Mutating an antibody Fv against a HicB family protein

The target was a HicB family protein from Cyanophyceae.

Target sequence: MKLSIELDTEEDGRFIAAVPEIPGVLVYGFTQQEAIAKAQALALRVLAEQVEHGEATQQLLTLFRLPPELATESIASTST

Starting Fv, with heavy chain (HC) and light chain (LC) each numbered sequentially: VH: QVQLQQSGAELVKPGASVKLSCKASGYTFTNYYMNWVRQRPEQGLEWIGWIRVSDGNTQYNEKFKGKATLTTDTSSSTAYMQLSRLTSEDSAVYFCARGKIRRPFDYWGQGTLVTVSA VL: DIVMTQSPATLSVTPGDRVSLSCRASQSIGEFLHWYQQKSHESPRLLIKYATTLISGIPSRFSGSGSGSDFTLSINSVEPEDVGVYYCQNSFTTVATFGAGTKLELK

Predicted starting complex, target first:
């Protein structure tokens, strides 16, 4: 699983960072480093919420290896 | 100073393909996405897809997958949309519009009329 | 995909009226909502970005409000030149969707 950072600037000089793969992740920072860090943090919080609510994608869930007795082939059908 | 100049009207027969162009000027072409929007006669706006100019990555509205193909030529600052297997349902005005992830479409081309007639 | 629902479909007004156009999203989209105006035979024009921010050069009689899933475009005193179709558009994901539009016309 690989997430992207897109950088830009607003007309008022603030830096913008977005994570295209995660809905709603666009943040401002007074420096590029601040904007990037805020975007990374927000994206991770959104992903954590998805896991807790059973809404996580297969790509996210496969970051963890399940015990063999729990692994099922039906989970693979959510990948595309 | 930002301008999106679209190619001229097209009159084509069913089953044909057309390639529409959108020439950008007044900004750094590779820093933005180009969106394409369809508007059929007396209908609303339908988003077709975008192309990220920096690397050519695309995303399409499911309705237009297989119908529309988006490309760019960075040396001429031009975005293209090819529409294939045209039918009368494809008769519309097609706009290009500059955008970026989570940002609005701030500049629009003038539109290209495509008429599909036997 | 996020469905954007605009109401009413058509709004007939008299110059000077205060009007409100509704746009509702099928899920929360925060402030990632933009408004466009399209006059007859013209390209759409961006009016308001991020629900509330008026674009430079747009008359101050236009304003936007709302967040989450319920948004409003207001015109506090309609002018004859405001005739046209108004569209809302979400930018919350990488898939853009437009509402069906609200046609503003004179009585």

All structures and outcomes described here were computed, and none was measured.

1. The first mutation was F to N at LC position 32, in CDR-L1. The starting design had no reliable placement on the target, so the contacts of F32 were unknown. The variant was predicted to perform worse than the starting design, which remained the running best. It could not be placed reliably either, leaving no structural explanation.

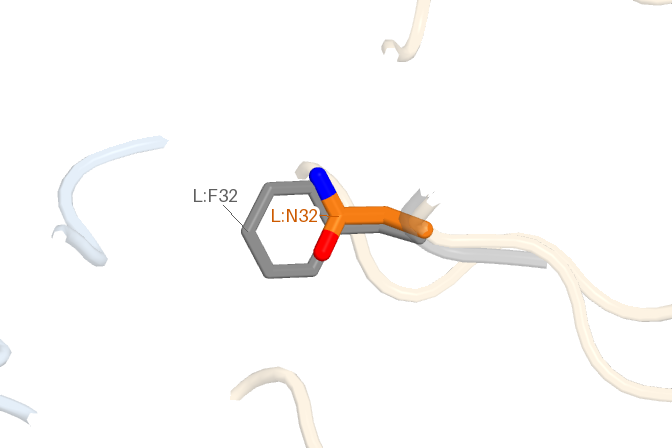
F to N at LC position 32, with the old binder laid onto the new pose and no target residue near enough to draw; close-ups show old side chains in gray, new ones in orange and target residues in blue. Here and below, any dashes link polar atoms that lie close in one sampled model; the description keeps to bonds found in a majority of the models.

2. R to H at HC position 52 changed a CDR-H2 residue whose contacts were likewise unknown. Taken on its own, the mutation appeared to disfavor binding in the prediction, and it was dropped. The pose remained too uncertain to suggest why.

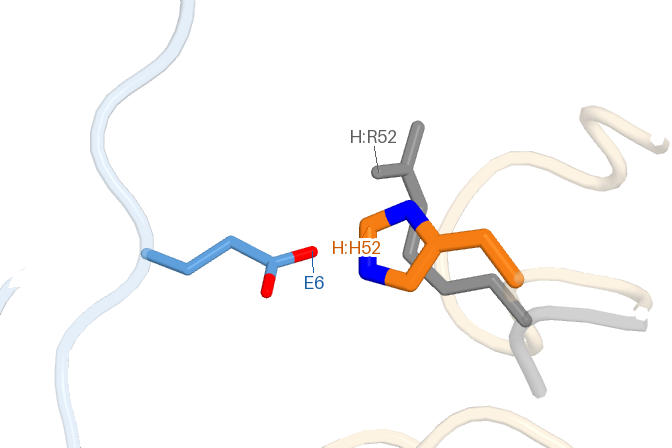
R to H at HC position 52, with target E6.

3. R to F at HC position 102, in CDR-H3, replaced another arginine with no assignable contacts. In a word, the predicted outcome was better, and this variant became the running best. The Fv now had a credible pose, with F102 lying against target V19, P20, P23, G24, V25 and L26. This largely nonpolar stretch of loop and strand probably suited an aromatic ring better than a flexible, charged side chain.

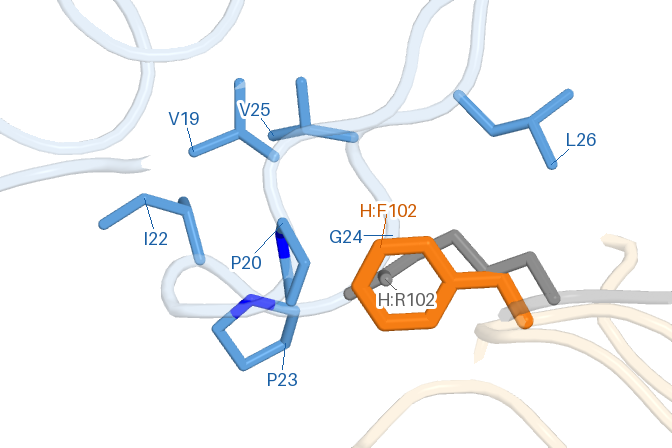
R to F at HC position 102, with target V19, P20 and I22 through L26.

4. This variant combined R to H at HC position 52, F to Y at HC position 102 and F to D at LC position 92, in CDR-L3. HC R52 had formed a salt bridge with target E6, and HC F102 had covered the nonpolar patch. LC F92 had rested on target P23 and G24, with a backbone-to-backbone hydrogen bond to G24. According to the prediction, the variant bound far worse than the running best, and it was discarded. No dependable pose remained. A lost salt bridge or a carboxylate facing nonpolar surface could have contributed, but the effects could not be separated.

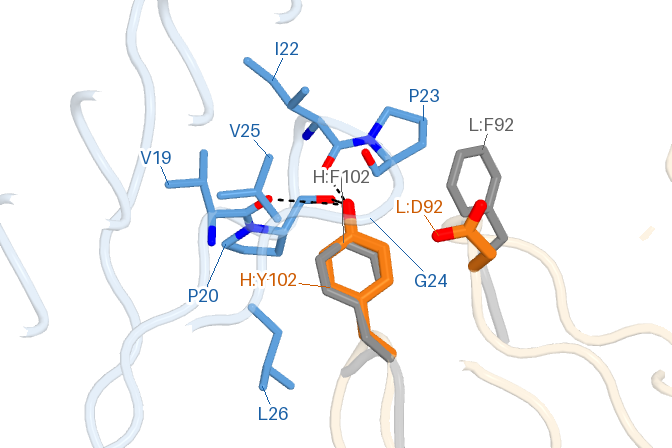
F to Y at HC position 102 and F to D at LC position 92, with target V19, P20 and I22 through L26.

5. F to D at LC position 32 replaced a ring that lay against target G24 and L26 in the running best. The mutation seemed to diminish predicted affinity sharply and was not kept. The Fv could no longer be positioned with confidence. Since N had also fared worse here, small polar side chains were probably poor substitutes for the ring's broad surface.

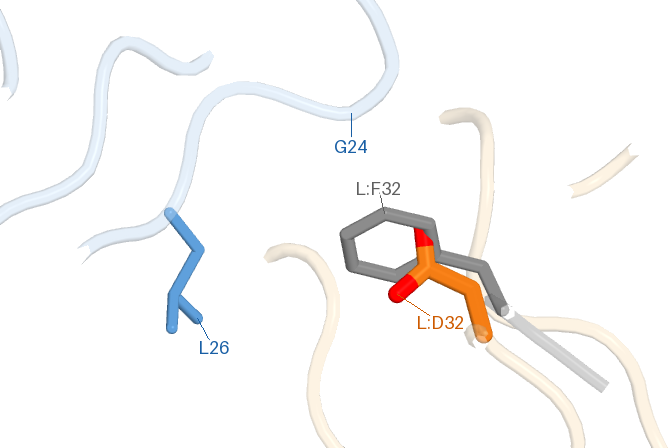
F to D at LC position 32, with target G24 and L26.

6. I to K at HC position 101 altered a CDR-H3 residue that packed against target P20. Against the target, the variant was predicted to perform far worse than the running best, so I101 stayed. Its binding geometry became uncertain. A likely reason was that the proline ring offered nonpolar contact to isoleucine but nothing to compensate lysine's charge.

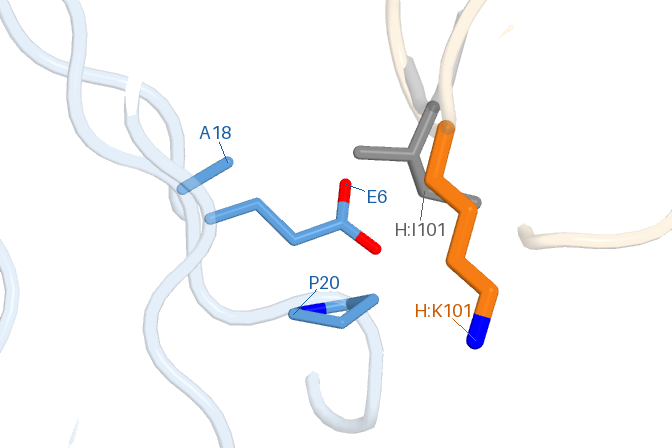
I to K at HC position 101, with target E6, A18 and P20.

7. F to G at HC position 102 removed the side chain that touched target V19, P20 and P23 through L26. On its own, this mutation appeared to disfavor modelled binding strongly, and it was rejected. No convincing pose was found. Glycine presumably left the patch uncovered and may also have loosened CDR-H3.

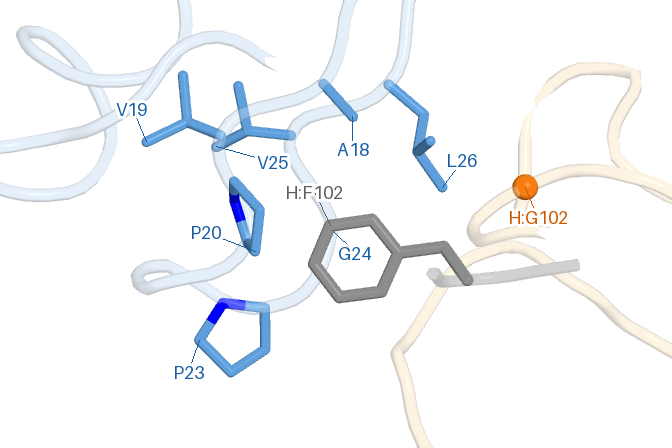
F to G at HC position 102, with target A18 through P20 and P23 through L26.

8. Y to S at HC position 33, in CDR-H1, replaced a tyrosine that leaned on target E6 and hydrogen-bonded to it. The word for the computed outcome was neutral, and the running best was unchanged. S33 made no consistent contact, and the salt bridge from HC R103 to target D8 also disappeared. These polar contacts therefore seemed to contribute little in this setting.

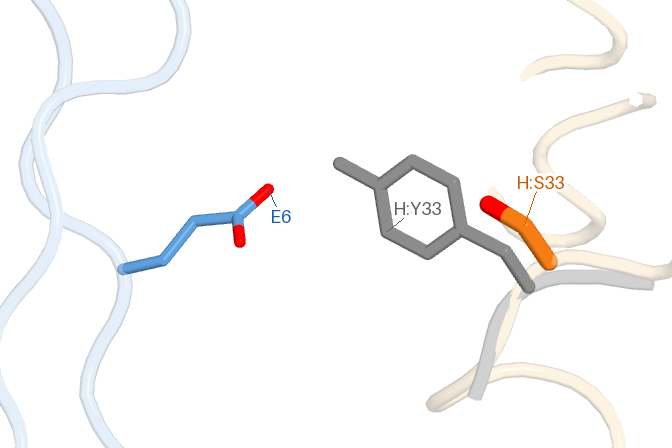
Y to S at HC position 33, with target E6.

9. T to Q at LC position 94 changed a CDR-L3 residue that only grazed target P20. According to the prediction, the variant bound far better than the running best, and it took that place. Q94 packed against P20 and hydrogen-bonded to its backbone. The longer side chain probably spanned a gap that threonine could not, bringing an amide donor to the proline's carbonyl.

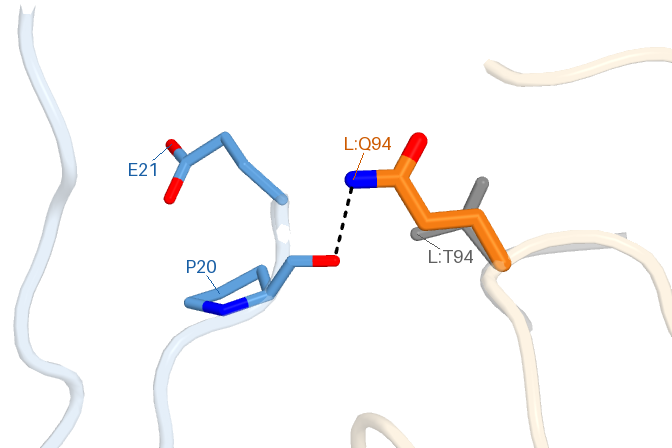
T to Q at LC position 94, with target P20 and E21.

10. F to Y at HC position 102, this time alone, added a hydroxyl to the ring covering target V19, P20 and P23 through L26. The mutation seemed to lower predicted affinity, and F102 was retained. Y102 kept those contacts, reached target A18 and hydrogen-bonded to the backbone of target V19, P20 and I22, while HC R103 gained packing against target D8. The added contacts did not explain the result. Possibly, stripping water from the hydroxyl cost more than its new bonds returned.

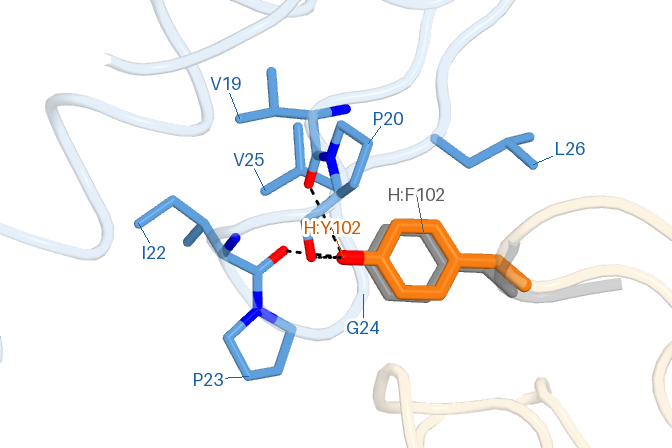
F to Y at HC position 102, with target V19, P20 and I22 through L26.

11. T to V at LC position 93, in CDR-L3, exchanged a hydroxyl for a methyl group on a residue touching target P23. The variant performed worse than the running best in the prediction and was set aside. V93 still touched P23, so the target contacts offered no explanation.

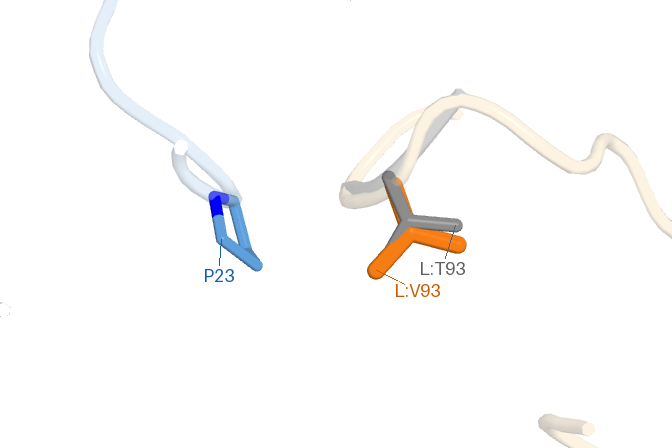
T to V at LC position 93, with target P23.

12. R to Y at HC position 103 replaced a CDR-H3 arginine that formed a salt bridge with target D8 and lay against target I16 and L26. Taken alone, the mutation appeared about neutral for predicted binding, and the running best stood. Y103 hydrogen-bonded to D8 and kept L26 but lost I16, while HC F102 picked up target A18. One mixture of polar and nonpolar contacts had apparently been traded for another of similar value.

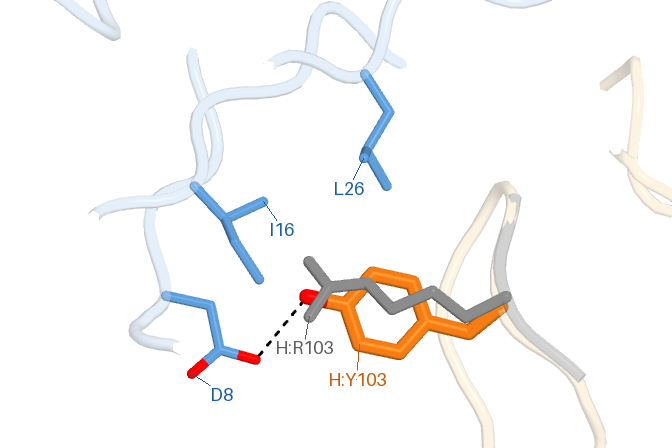
R to Y at HC position 103, with target D8, I16 and L26.

13. E to K at LC position 31 reversed the charge of a CDR-L1 residue with no persistent target contact. Summed up in a word, the prediction was neutral, and the running best did not change. K31 did not engage the target steadily either, which was probably why both charges were tolerated.

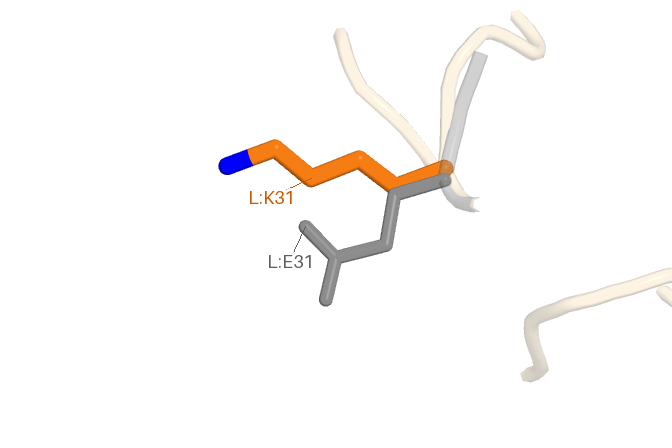
E to K at LC position 31, with no target residue near enough to draw.

14. N to D at HC position 57 changed a CDR-H2 residue that had no regular partner on the target. The variant was computed to bind much like the running best and did not replace it. D57 also lacked a partner, suggesting that the added charge lay outside the working interface.

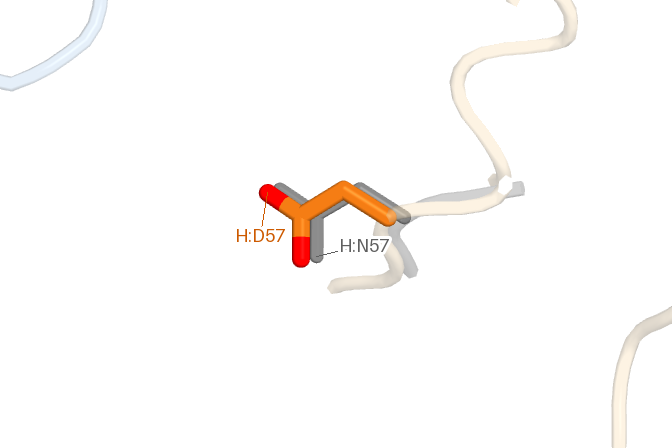
N to D at HC position 57, with no target residue within drawing distance.

15. This variant combined N to D at HC position 57, R to Y at HC position 103 and E to K at LC position 31. Of the old residues, only HC R103 had steadily engaged the target, at D8, I16 and L26. Together the mutations seemed to enhance predicted affinity, and all three entered the running best. HC Y103 hydrogen-bonded to target D8 and packed against both D8 and L26, and HC F102 reached target A18. HC D57 and LC K31 still had no stable contacts. Each mutation had been about neutral alone, so small effects may have added up, but the contacts did not clearly explain the gain.

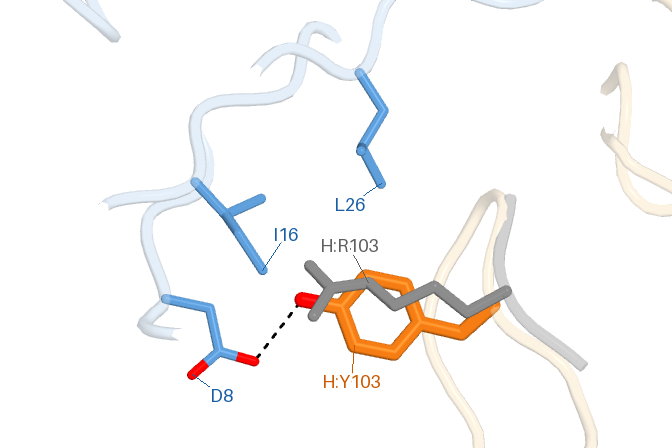
R to Y at HC position 103 in the combined variant, with target D8, I16 and L26.

16. F to Y at LC position 32 added a hydroxyl to the ring resting on target G24 and L26. Against the target, the variant was predicted to perform on par with the running best, and F32 stayed. Y32 preserved both contacts and added a hydrogen bond to the G24 backbone. Alongside the results for N and D, this suggested that the ring mattered and the extra bond brought little net benefit.

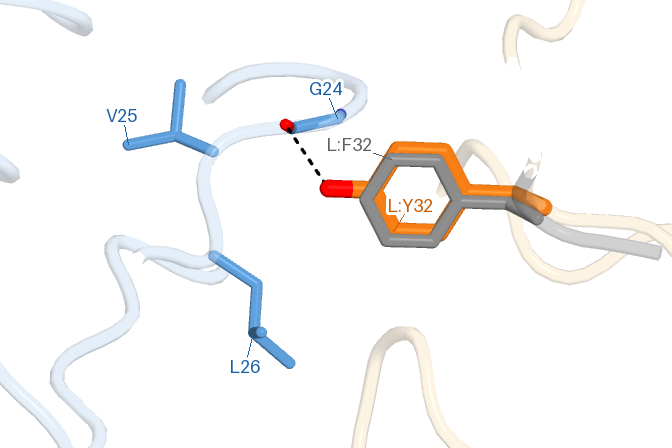
F to Y at LC position 32, with target G24, V25 and L26.

17. Three HC mutations came together: I to L at position 101, F to I at position 102 and Y to E at position 103. I101 had touched target P20, F102 had covered target A18 through P20 and P23 through L26, and Y103 had engaged target D8 and L26. As a set, they appeared to disfavor predicted binding heavily and were discarded. The variant had no trustworthy pose. Losing the central ring, reshaping its neighbor or placing a negative charge near target D8 could each have contributed, but none was tested alone.

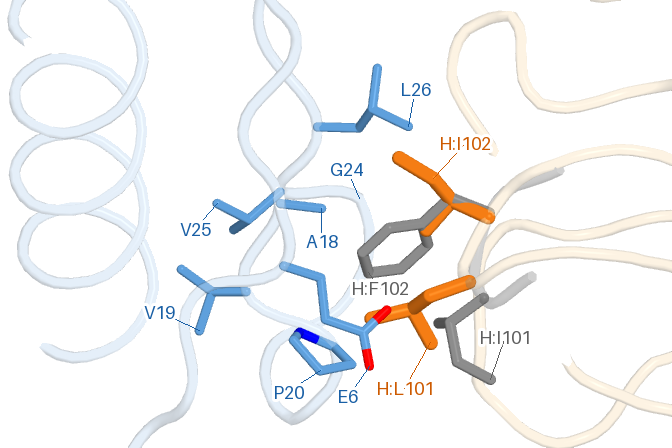
F to I at HC position 102 and I to L at HC position 101, laid onto the earlier design's pose, with target E6, A18 through P20 and G24 through L26.

The best design overall was variant 15, which differed from the start by HC D57, F102 and Y103 and by LC K31 and Q94. It was predicted to bind far better than the starting design, although its interface was modelled with only moderate confidence.

Final sequence: VH: QVQLQQSGAELVKPGASVKLSCKASGYTFTNYYMNWVRQRPEQGLEWIGWIRVSDGDTQYNEKFKGKATLTTDTSSSTAYMQLSRLTSEDSAVYFCARGKIFYPFDYWGQGTLVTVSA VL: DIVMTQSPATLSVTPGDRVSLSCRASQSIGKFLHWYQQKSHESPRLLIKYATTLISGIPSRFSGSGSGSDFTLSINSVEPEDVGVYYCQNSFTQVATFGAGTKLELK

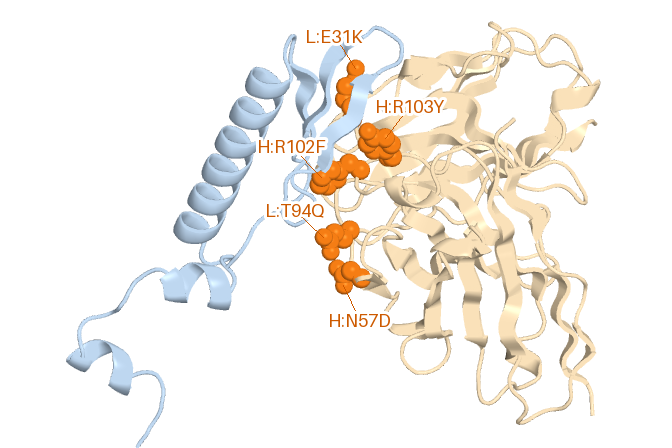
The whole final complex, with the target in pale blue, the binder in pale orange and side chains that differ from the start as orange spheres.

The predictions chiefly favored nonpolar cover for the target surface from A18 to L26. At its center, HC position 102 did best with F, ahead of R, G and even Y. Around it, they favored nonpolar I over K at HC position 101, an aromatic ring at LC position 32 and T over V at LC position 93. At LC position 94 they strongly favored Q, which reached the backbone of target P20. LC F92 also covered this surface, though it was never mutated alone.

The target's acidic residues were met by positive charges and hydrogen-bond donors. In the final model, HC R52, HC K100 and LC framework residue K49 formed salt bridges with target E6, D8 and E10, respectively, although neither lysine was tested. HC position 103 accepted R or Y, each pairing a donor for target D8 with packing against target L26, while HC Y33 appeared replaceable. The predictions argued against putting charged or small side chains in place of the nonpolar ones over the patch, and against assuming that an extra hydrogen bond meant a gain. They also gave reason to retry neutral mutations in combination.